Interviewer: How does an antibody grip a site where glycine- and proline-rich loop surface lies beside charged side chains that water already solvates well? The target is a putative pterin-4-alpha-carbinolamine dehydratase.

Target sequence: MADLASRECVPCRGGVPPLTGEEIGKLLPQLKGWEVVDEHHLKKTLKFSNFRESQNFVNRVGDLAEEQRHHPEICFGWGVAEITIWTHKIDGLTESDFVLAAKIDRLSEA

Starting Fv: VH: QVQLVQSGAEVKKPGASVKVSCKAFGYTFTKGYIHWVRQAPGQGLEWVGWITIYNGIPNYAQKFQGRVTMTRDTSISTAYMELSRLRSDDTAVYYCARNPRGSLELDIWGQGTMVTVSS VL: DIQMTQSPSSVSASVGDRVTIACRASESIKSRLNWYQQRPGKAPQLLIYAASKLHSGVPSRFSGSGSGTDFTLTINSLQPEDFATYYCQQTKKLPLTFGGGTKLEIK

Here is the predicted structure of the unmutated complex.
Amino acid sequence: MADLASRECVPCRGGVPPLTGEEIGKLLPQLKGWEVVDEHHLKKTLKFSNFRESQNFVNRVGDLAEEQRHHPEICFGWGVAEITIWTHKIDGLTESDFVLAAKIDRLSEA
Amino acid sequence: QVQLVQSGAEVKKPGASVKVSCKAFGYTFTKGYIHWVRQAPGQGLEWVGWITIYNGIPNYAQKFQGRVTMTRDTSISTAYMELSRLRSDDTAVYYCARNPRGSLELDIWGQGTMVTVSS
Amino acid sequence: DIQMTQSPSSVSASVGDRVTIACRASESIKSRLNWYQQRPGKAPQLLIYAASKLHSGVPSRFSGSGSGTDFTLTINSLQPEDFATYYCQQTKKLPLTFGGGTKLEIK
Repeated sequence: MADLASRECVPCRGGVPPLTGEEIGKLLPQLKGWEVVDEHHLKKTLKFSNFRESQNFVNRVGDLAEEQRHHPEICFGWGVAEITIWTHKIDGLTESDFVLAAKIDRLSEA
Repeated sequence: QVQLVQSGAEVKKPGASVKVSCKAFGYTFTKGYIHWVRQAPGQGLEWVGWITIYNGIPNYAQKFQGRVTMTRDTSISTAYMELSRLRSDDTAVYYCARNPRGSLELDIWGQGTMVTVSS
Repeated sequence: DIQMTQSPSSVSASVGDRVTIACRASESIKSRLNWYQQRPGKAPQLLIYAASKLHSGVPSRFSGSGSGTDFTLTINSLQPEDFATYYCQQTKKLPLTFGGGTKLEIK
């Protein structure tokens, strides 16, 4: 089984169909604490001790997103960050969304 | 109930354009895609393309690239397909259809719009 | 483009018969295959999605199987309303493509 976090996000040019529920079901177990909402987006909430720690994590996610050229939506506050990932161009999920989520999981481990 | 209602039949001359409408009822139109599929008399089904309703970005089969334009107006829950520089082999029934999920099964179809191109 | 080949192009059968329709993809589409029924003069109607999943309201005499490149639609105990044309469709890659159809006729 290929390691999602070691792959690279592939730009969506609109020629890729969204993932099916079956395909999502095969990918989701490779992630830690992510929820799939309506077969449309990935969502994860992370907790931290204070505002600075949540901000620092969000900044690291931002750097990763720029590197991968695949960008989540992020909401954060005191001790919390909520990360939402989908592919806007197709209004749904692609493998790249799962790749980004897996890389974000590795940030939490480090 | 969930349904797609298309505009009426059209008769056109070669070289003209046609614009077919597809109005959605009974579901959240701004999520998902509207597909366009055509069927020439006595022939099979041919996918023309889709439009992603959220952002208005279309994807066309290469065969129609440059002649087809797909748009939508979310304020009236309506998708459009315009085909230009018509020729006799564009004579077909044009269907709109939606998919509920990423497996792209077309679970709801419009009634079809006959477009006849004759000289 | 992924080519979808249906066979046979037509079949004659009687009410009560079992019919199997084949669909072959030119490359693996995993399970991303849908089946449609089209009665004369009507829009197509969804039967099966994701190769084997029965669409809501479709009779259990219809079933789909296969993965990869080879797929079948099976109709057990044909009814008069089943005489129609059947199409497969792949959804793995754009452009989405249909098989050429199989016309099921009464014998």

Designer: Every structure and outcome here is computed, and none is measured. Numbering runs sequentially along each chain. Binder residues are marked VH or VL; all others are the target's.

Interviewer: VH G102, in CDR-H3, grazes P18, L19 and T20. With VH G102F, is binding tightened or loosened?

Designer: Greatly loosened, by the look of the prediction. No reliable pose emerges, perhaps because a ring cannot fit where glycine sits. The start remains the baseline.

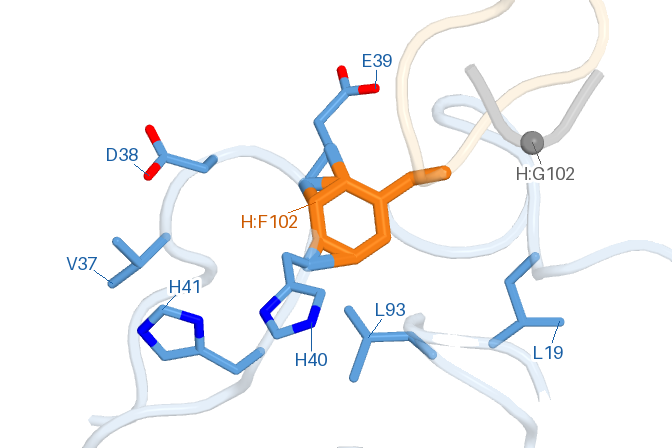
VH G102F near L19, V37 through H41 and L93, with the old side chain gray, the new one orange and target residues blue. These views use one predicted model apiece and draw its polar contacts as dashes; the discussion ignores those that don't recur across predictions.

Interviewer: VL S31, in CDR-L1, just reaches E22. Does binding get worse or better with VL S31N?

Designer: Most likely neither, the model says. Asparagine hydrogen-bonds to E22, but may merely replace a bond to water. Serine stays.

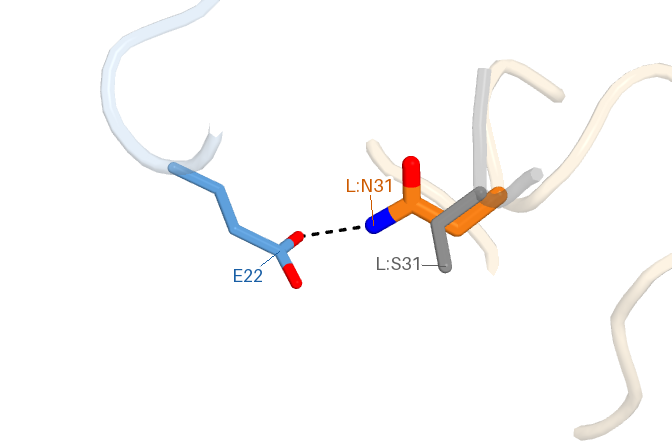
VL S31N beside target E22.

Interviewer: VL T91, in CDR-L3, brushes P17. Any binding penalty from VL T91F?

Designer: Yes, a large predicted penalty. The mutant cannot be placed with confidence, possibly because phenylalanine crowds the neighboring loops.

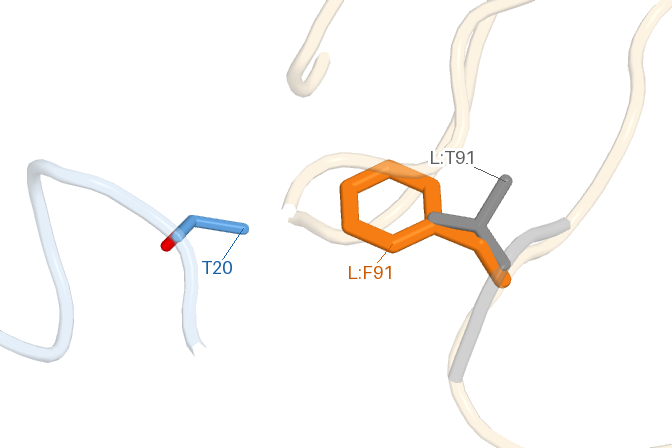
VL T91F laid onto the baseline pose, near target T20.

Interviewer: VH K31 in CDR-H1 skims D91, and VH S103 in CDR-H3 skims T20. In the model, does VH K31Y/S103M tighten or loosen the complex?

Designer: It loosens the modelled complex sharply, leaving no dependable pose. Added bulk may be responsible, but neither replacement can be singled out.

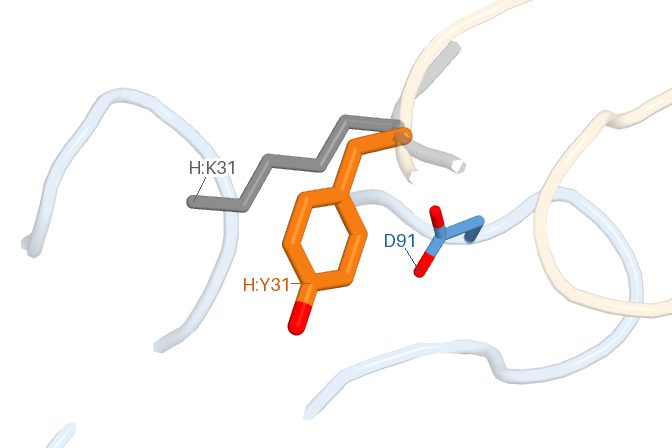
VH K31Y laid onto the baseline pose, near target D91.

Interviewer: VH Y33, in CDR-H1, lies against P18 and I90 and hydrogen-bonds to the I90 backbone. Does VH Y33N make the binder less effective?

Designer: No, about equally effective in prediction. Asparagine contacts and hydrogen-bonds to D91. VH W50 gains I90, VH T52 gains D91 and VH R101 bonds to H40, while VH Y54 loses D91 and VH N59 loses the G14 backbone. These trades seem to cancel, and tyrosine stays.

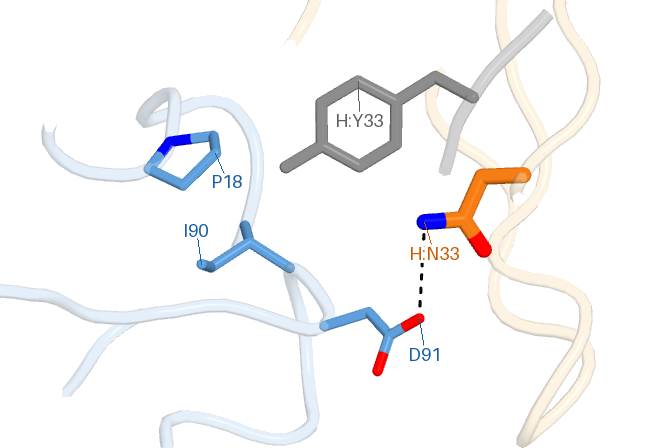
VH Y33N with target P18, I90 and D91.

Interviewer: In CDR-H2, VH T52 lightly touches K89, I90 and D91, and VH I57 rests on K89. With VH T52V/I57D, is binding tightened or loosened?

Designer: Greatly tightened, going by the prediction, so this becomes the baseline. Aspartate forms a salt bridge with K89, while valine's contacts remain marginal. VH R101 gains E39 and VL L94 gains P17, though VH N59 loses its G14 bond. Charge pairing is a plausible reason, but the replacements are not separated.

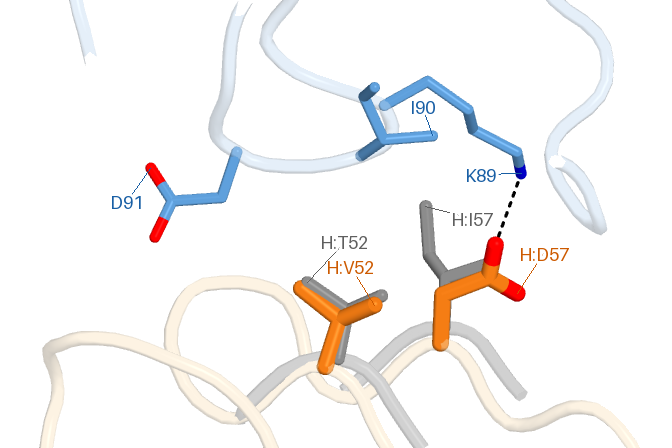
VH T52V/I57D with target K89, I90 and D91.

Interviewer: VH W50, in CDR-H2, grazes V16 and P17. Is binding worse or better with VH W50Y?

Designer: Much worse is the expectation. Tyrosine only brushes V16, and VL L94 loses P17. Tryptophan's larger ring may brace its neighbors, though these contacts hardly explain so large a drop.

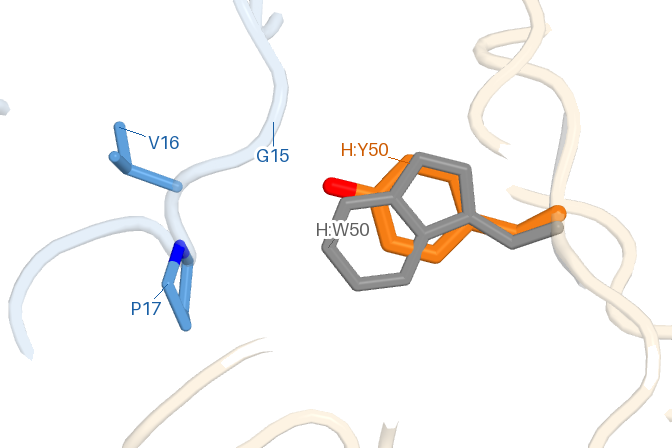
VH W50Y with target G15, V16 and P17.

Interviewer: VL R32, in CDR-L1, hydrogen-bonds to the P18 backbone, leans on T20 and forms a salt bridge with E23. Any penalty from VL R32Q?

Designer: Yes, a heavy computed penalty, with no trustworthy pose. Shorter, neutral glutamine presumably cannot do all those jobs.

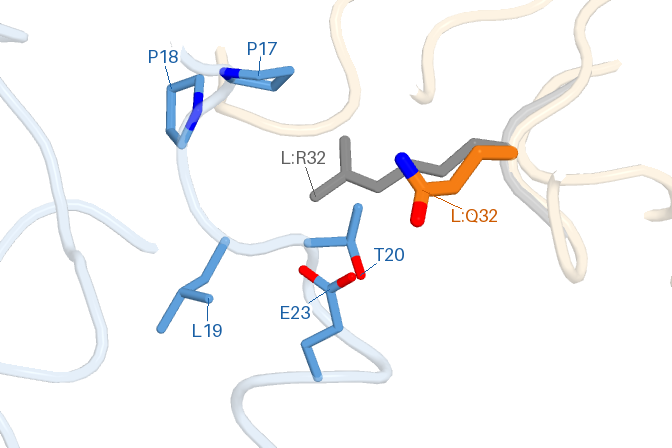
VL R32Q laid onto the baseline pose, with target P17 through T20 and E23.

Interviewer: VL L94, in CDR-L3, sits against G15 and P17. Does VL L94I tighten or loosen the modelled complex?

Designer: It tightens the modelled complex and joins the baseline. Isoleucine keeps only G15, but VH W50 and VH N59 now press on G15, and VL R32 on P17. Its different branching may let the neighbors settle closer.

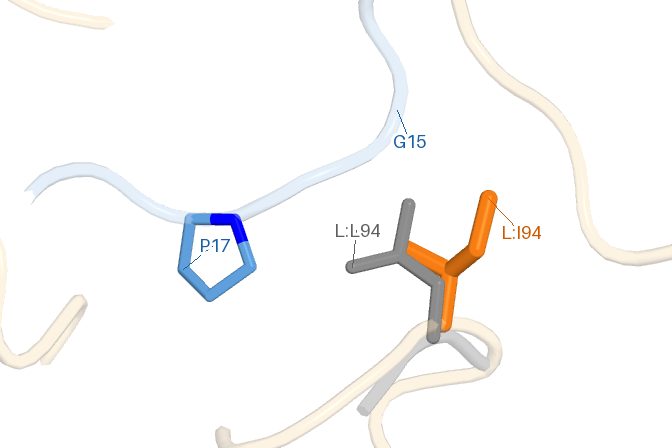
VL L94I with target G15 and P17.

Interviewer: VH Y54, in CDR-H2, rests against D91. Does VH Y54R render the binder less effective?

Designer: No, it is predicted to be more effective, and is carried forward. Arginine keeps the contact and adds a salt bridge to D91, the likely source of the gain.

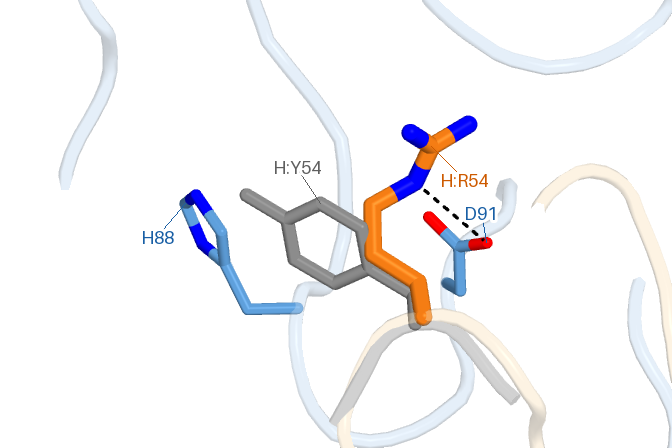
VH Y54R with target H88 and D91.

Interviewer: VH R101, in CDR-H3, now only skims E39. With VH R101N, is binding tightened or loosened?

Designer: Loosened, by the look of the model. Asparagine skims E39 too, so contacts don't explain it. Longer-range attraction to that acid may be lost.

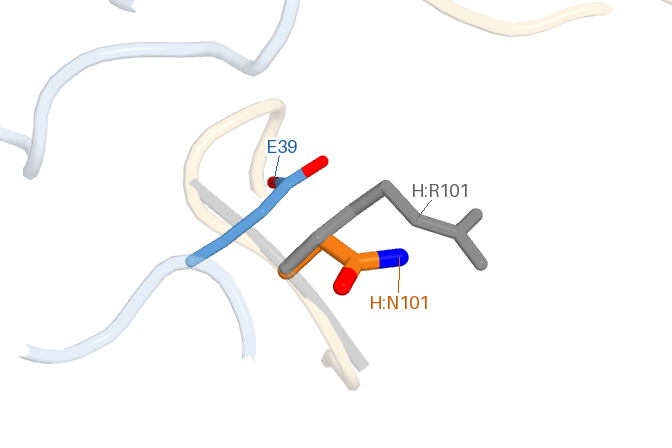
VH R101N beside target E39.

Interviewer: VH G32, in CDR-H1, just reaches D91. Does binding get worse or better with VH G32E?

Designer: Worse, the prediction suggests. Glutamate finds no lasting target contact, and D91 may repel it.

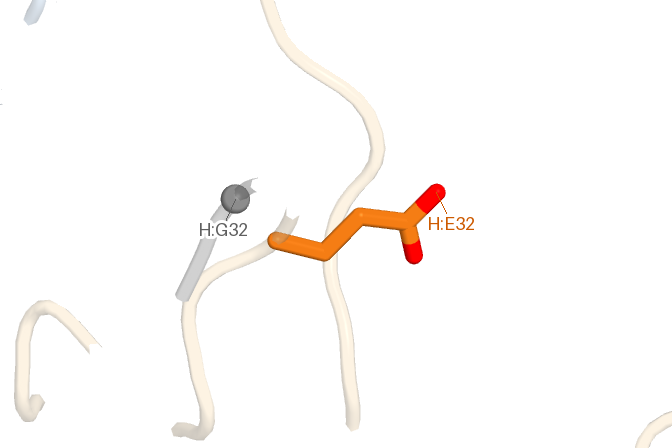
VH G32E, with no target residue close enough to draw.

Interviewer: VH R54 pairs with D91, while VL R32 engages P17, P18, T20 and E23. Any penalty from VH R54Q/VL R32Y?

Designer: Yes, a severe predicted one. Glutamine still touches D91, and tyrosine touches T20 and hydrogen-bonds to E23, but both salt bridges vanish. VH Y33 also loses its packing against I90. VH R101 picks up H40 and a salt bridge to D91, apparently too little compensation. The lost charges probably matter, in unknown shares.

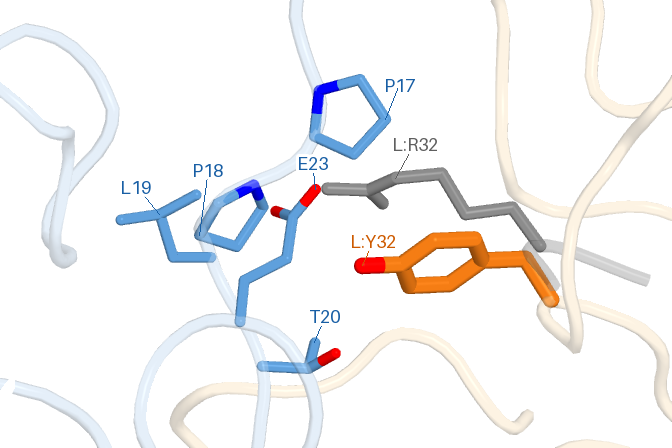
VL R32Y with target P17 through T20 and E23.

Interviewer: VL I94 lies against G15. In the model, does VL I94E tighten or loosen the complex?

Designer: It loosens the computed complex greatly. Glutamate still meets G15, but VH W50 leaves G15 and VH Y33 loses its packing against P18 and I90. New contacts join VH Y33 to the D91 backbone, VH V52 to I90 and VH R101 to E39. A charge here probably disturbs a largely nonpolar fit.

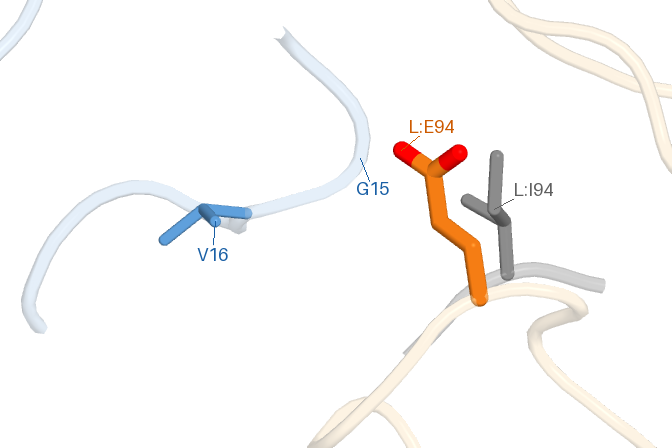
VL I94E with target G15 and V16.

Interviewer: VH D57 pairs with K89, and VH L104, in CDR-H3, covers P17 and P18. Does VH D57N/L104P make the binder less effective?

Designer: Yes, far less, according to the prediction. Asparagine only grazes K89, proline keeps just P17, and VL R32 loses P17, although VH W50 gains P17 and VH S103 gains T20. The missing salt bridge, the reduced packing or both could be responsible.

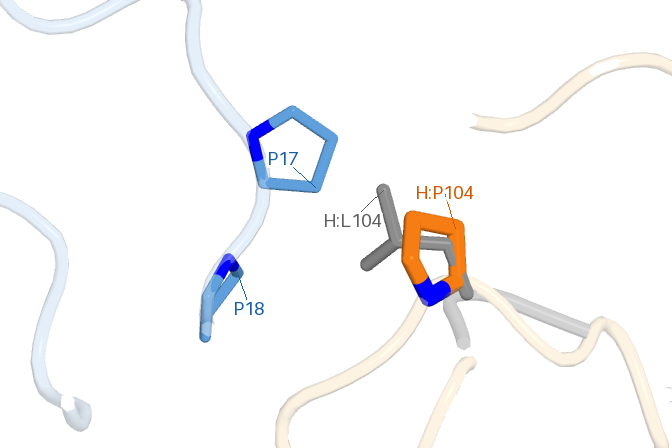
VH L104P with target P17 and P18.

Interviewer: Which mutant ranks best overall?

Designer: The one with VH T52V/Y54R/I57D and VL L94I, predicted to bind far better than the start.

Its sequence: VH: QVQLVQSGAEVKKPGASVKVSCKAFGYTFTKGYIHWVRQAPGQGLEWVGWIVIRNGDPNYAQKFQGRVTMTRDTSISTAYMELSRLRSDDTAVYYCARNPRGSLELDIWGQGTMVTVSS VL: DIQMTQSPSSVSASVGDRVTIACRASESIKSRLNWYQQRPGKAPQLLIYAASKLHSGVPSRFSGSGSGTDFTLTINSLQPEDFATYYCQQTKKIPLTFGGGTKLEIK

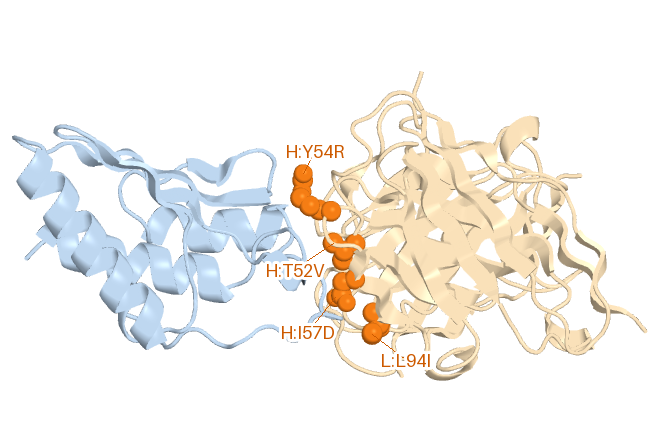
The whole final complex, target pale blue and binder pale orange, with side chains that differ from the start as orange spheres.

Interviewer: What does this target want from a binder?

Designer: The predictions favor complementary charges: VL R32 against E23, VH R54 against D91 and VH D57 against K89. Along G15 to P18, they favor nonpolar packing from VH W50, VH L104 and VL I94. VH Y33 spans P18 and I90, though asparagine does about as well there. VH N55 hydrogen-bonds to the H88 and K89 backbone, and VH N59 to that of G15, but neither is varied.

They disfavor phenylalanine at VH 102 or VL 91, glutamate at VH 32 or VL 94, a smaller ring at VH 50, and giving up arginine at VL 32 or VH 101. Even a position that hardly touches the target may leave little freedom for replacement.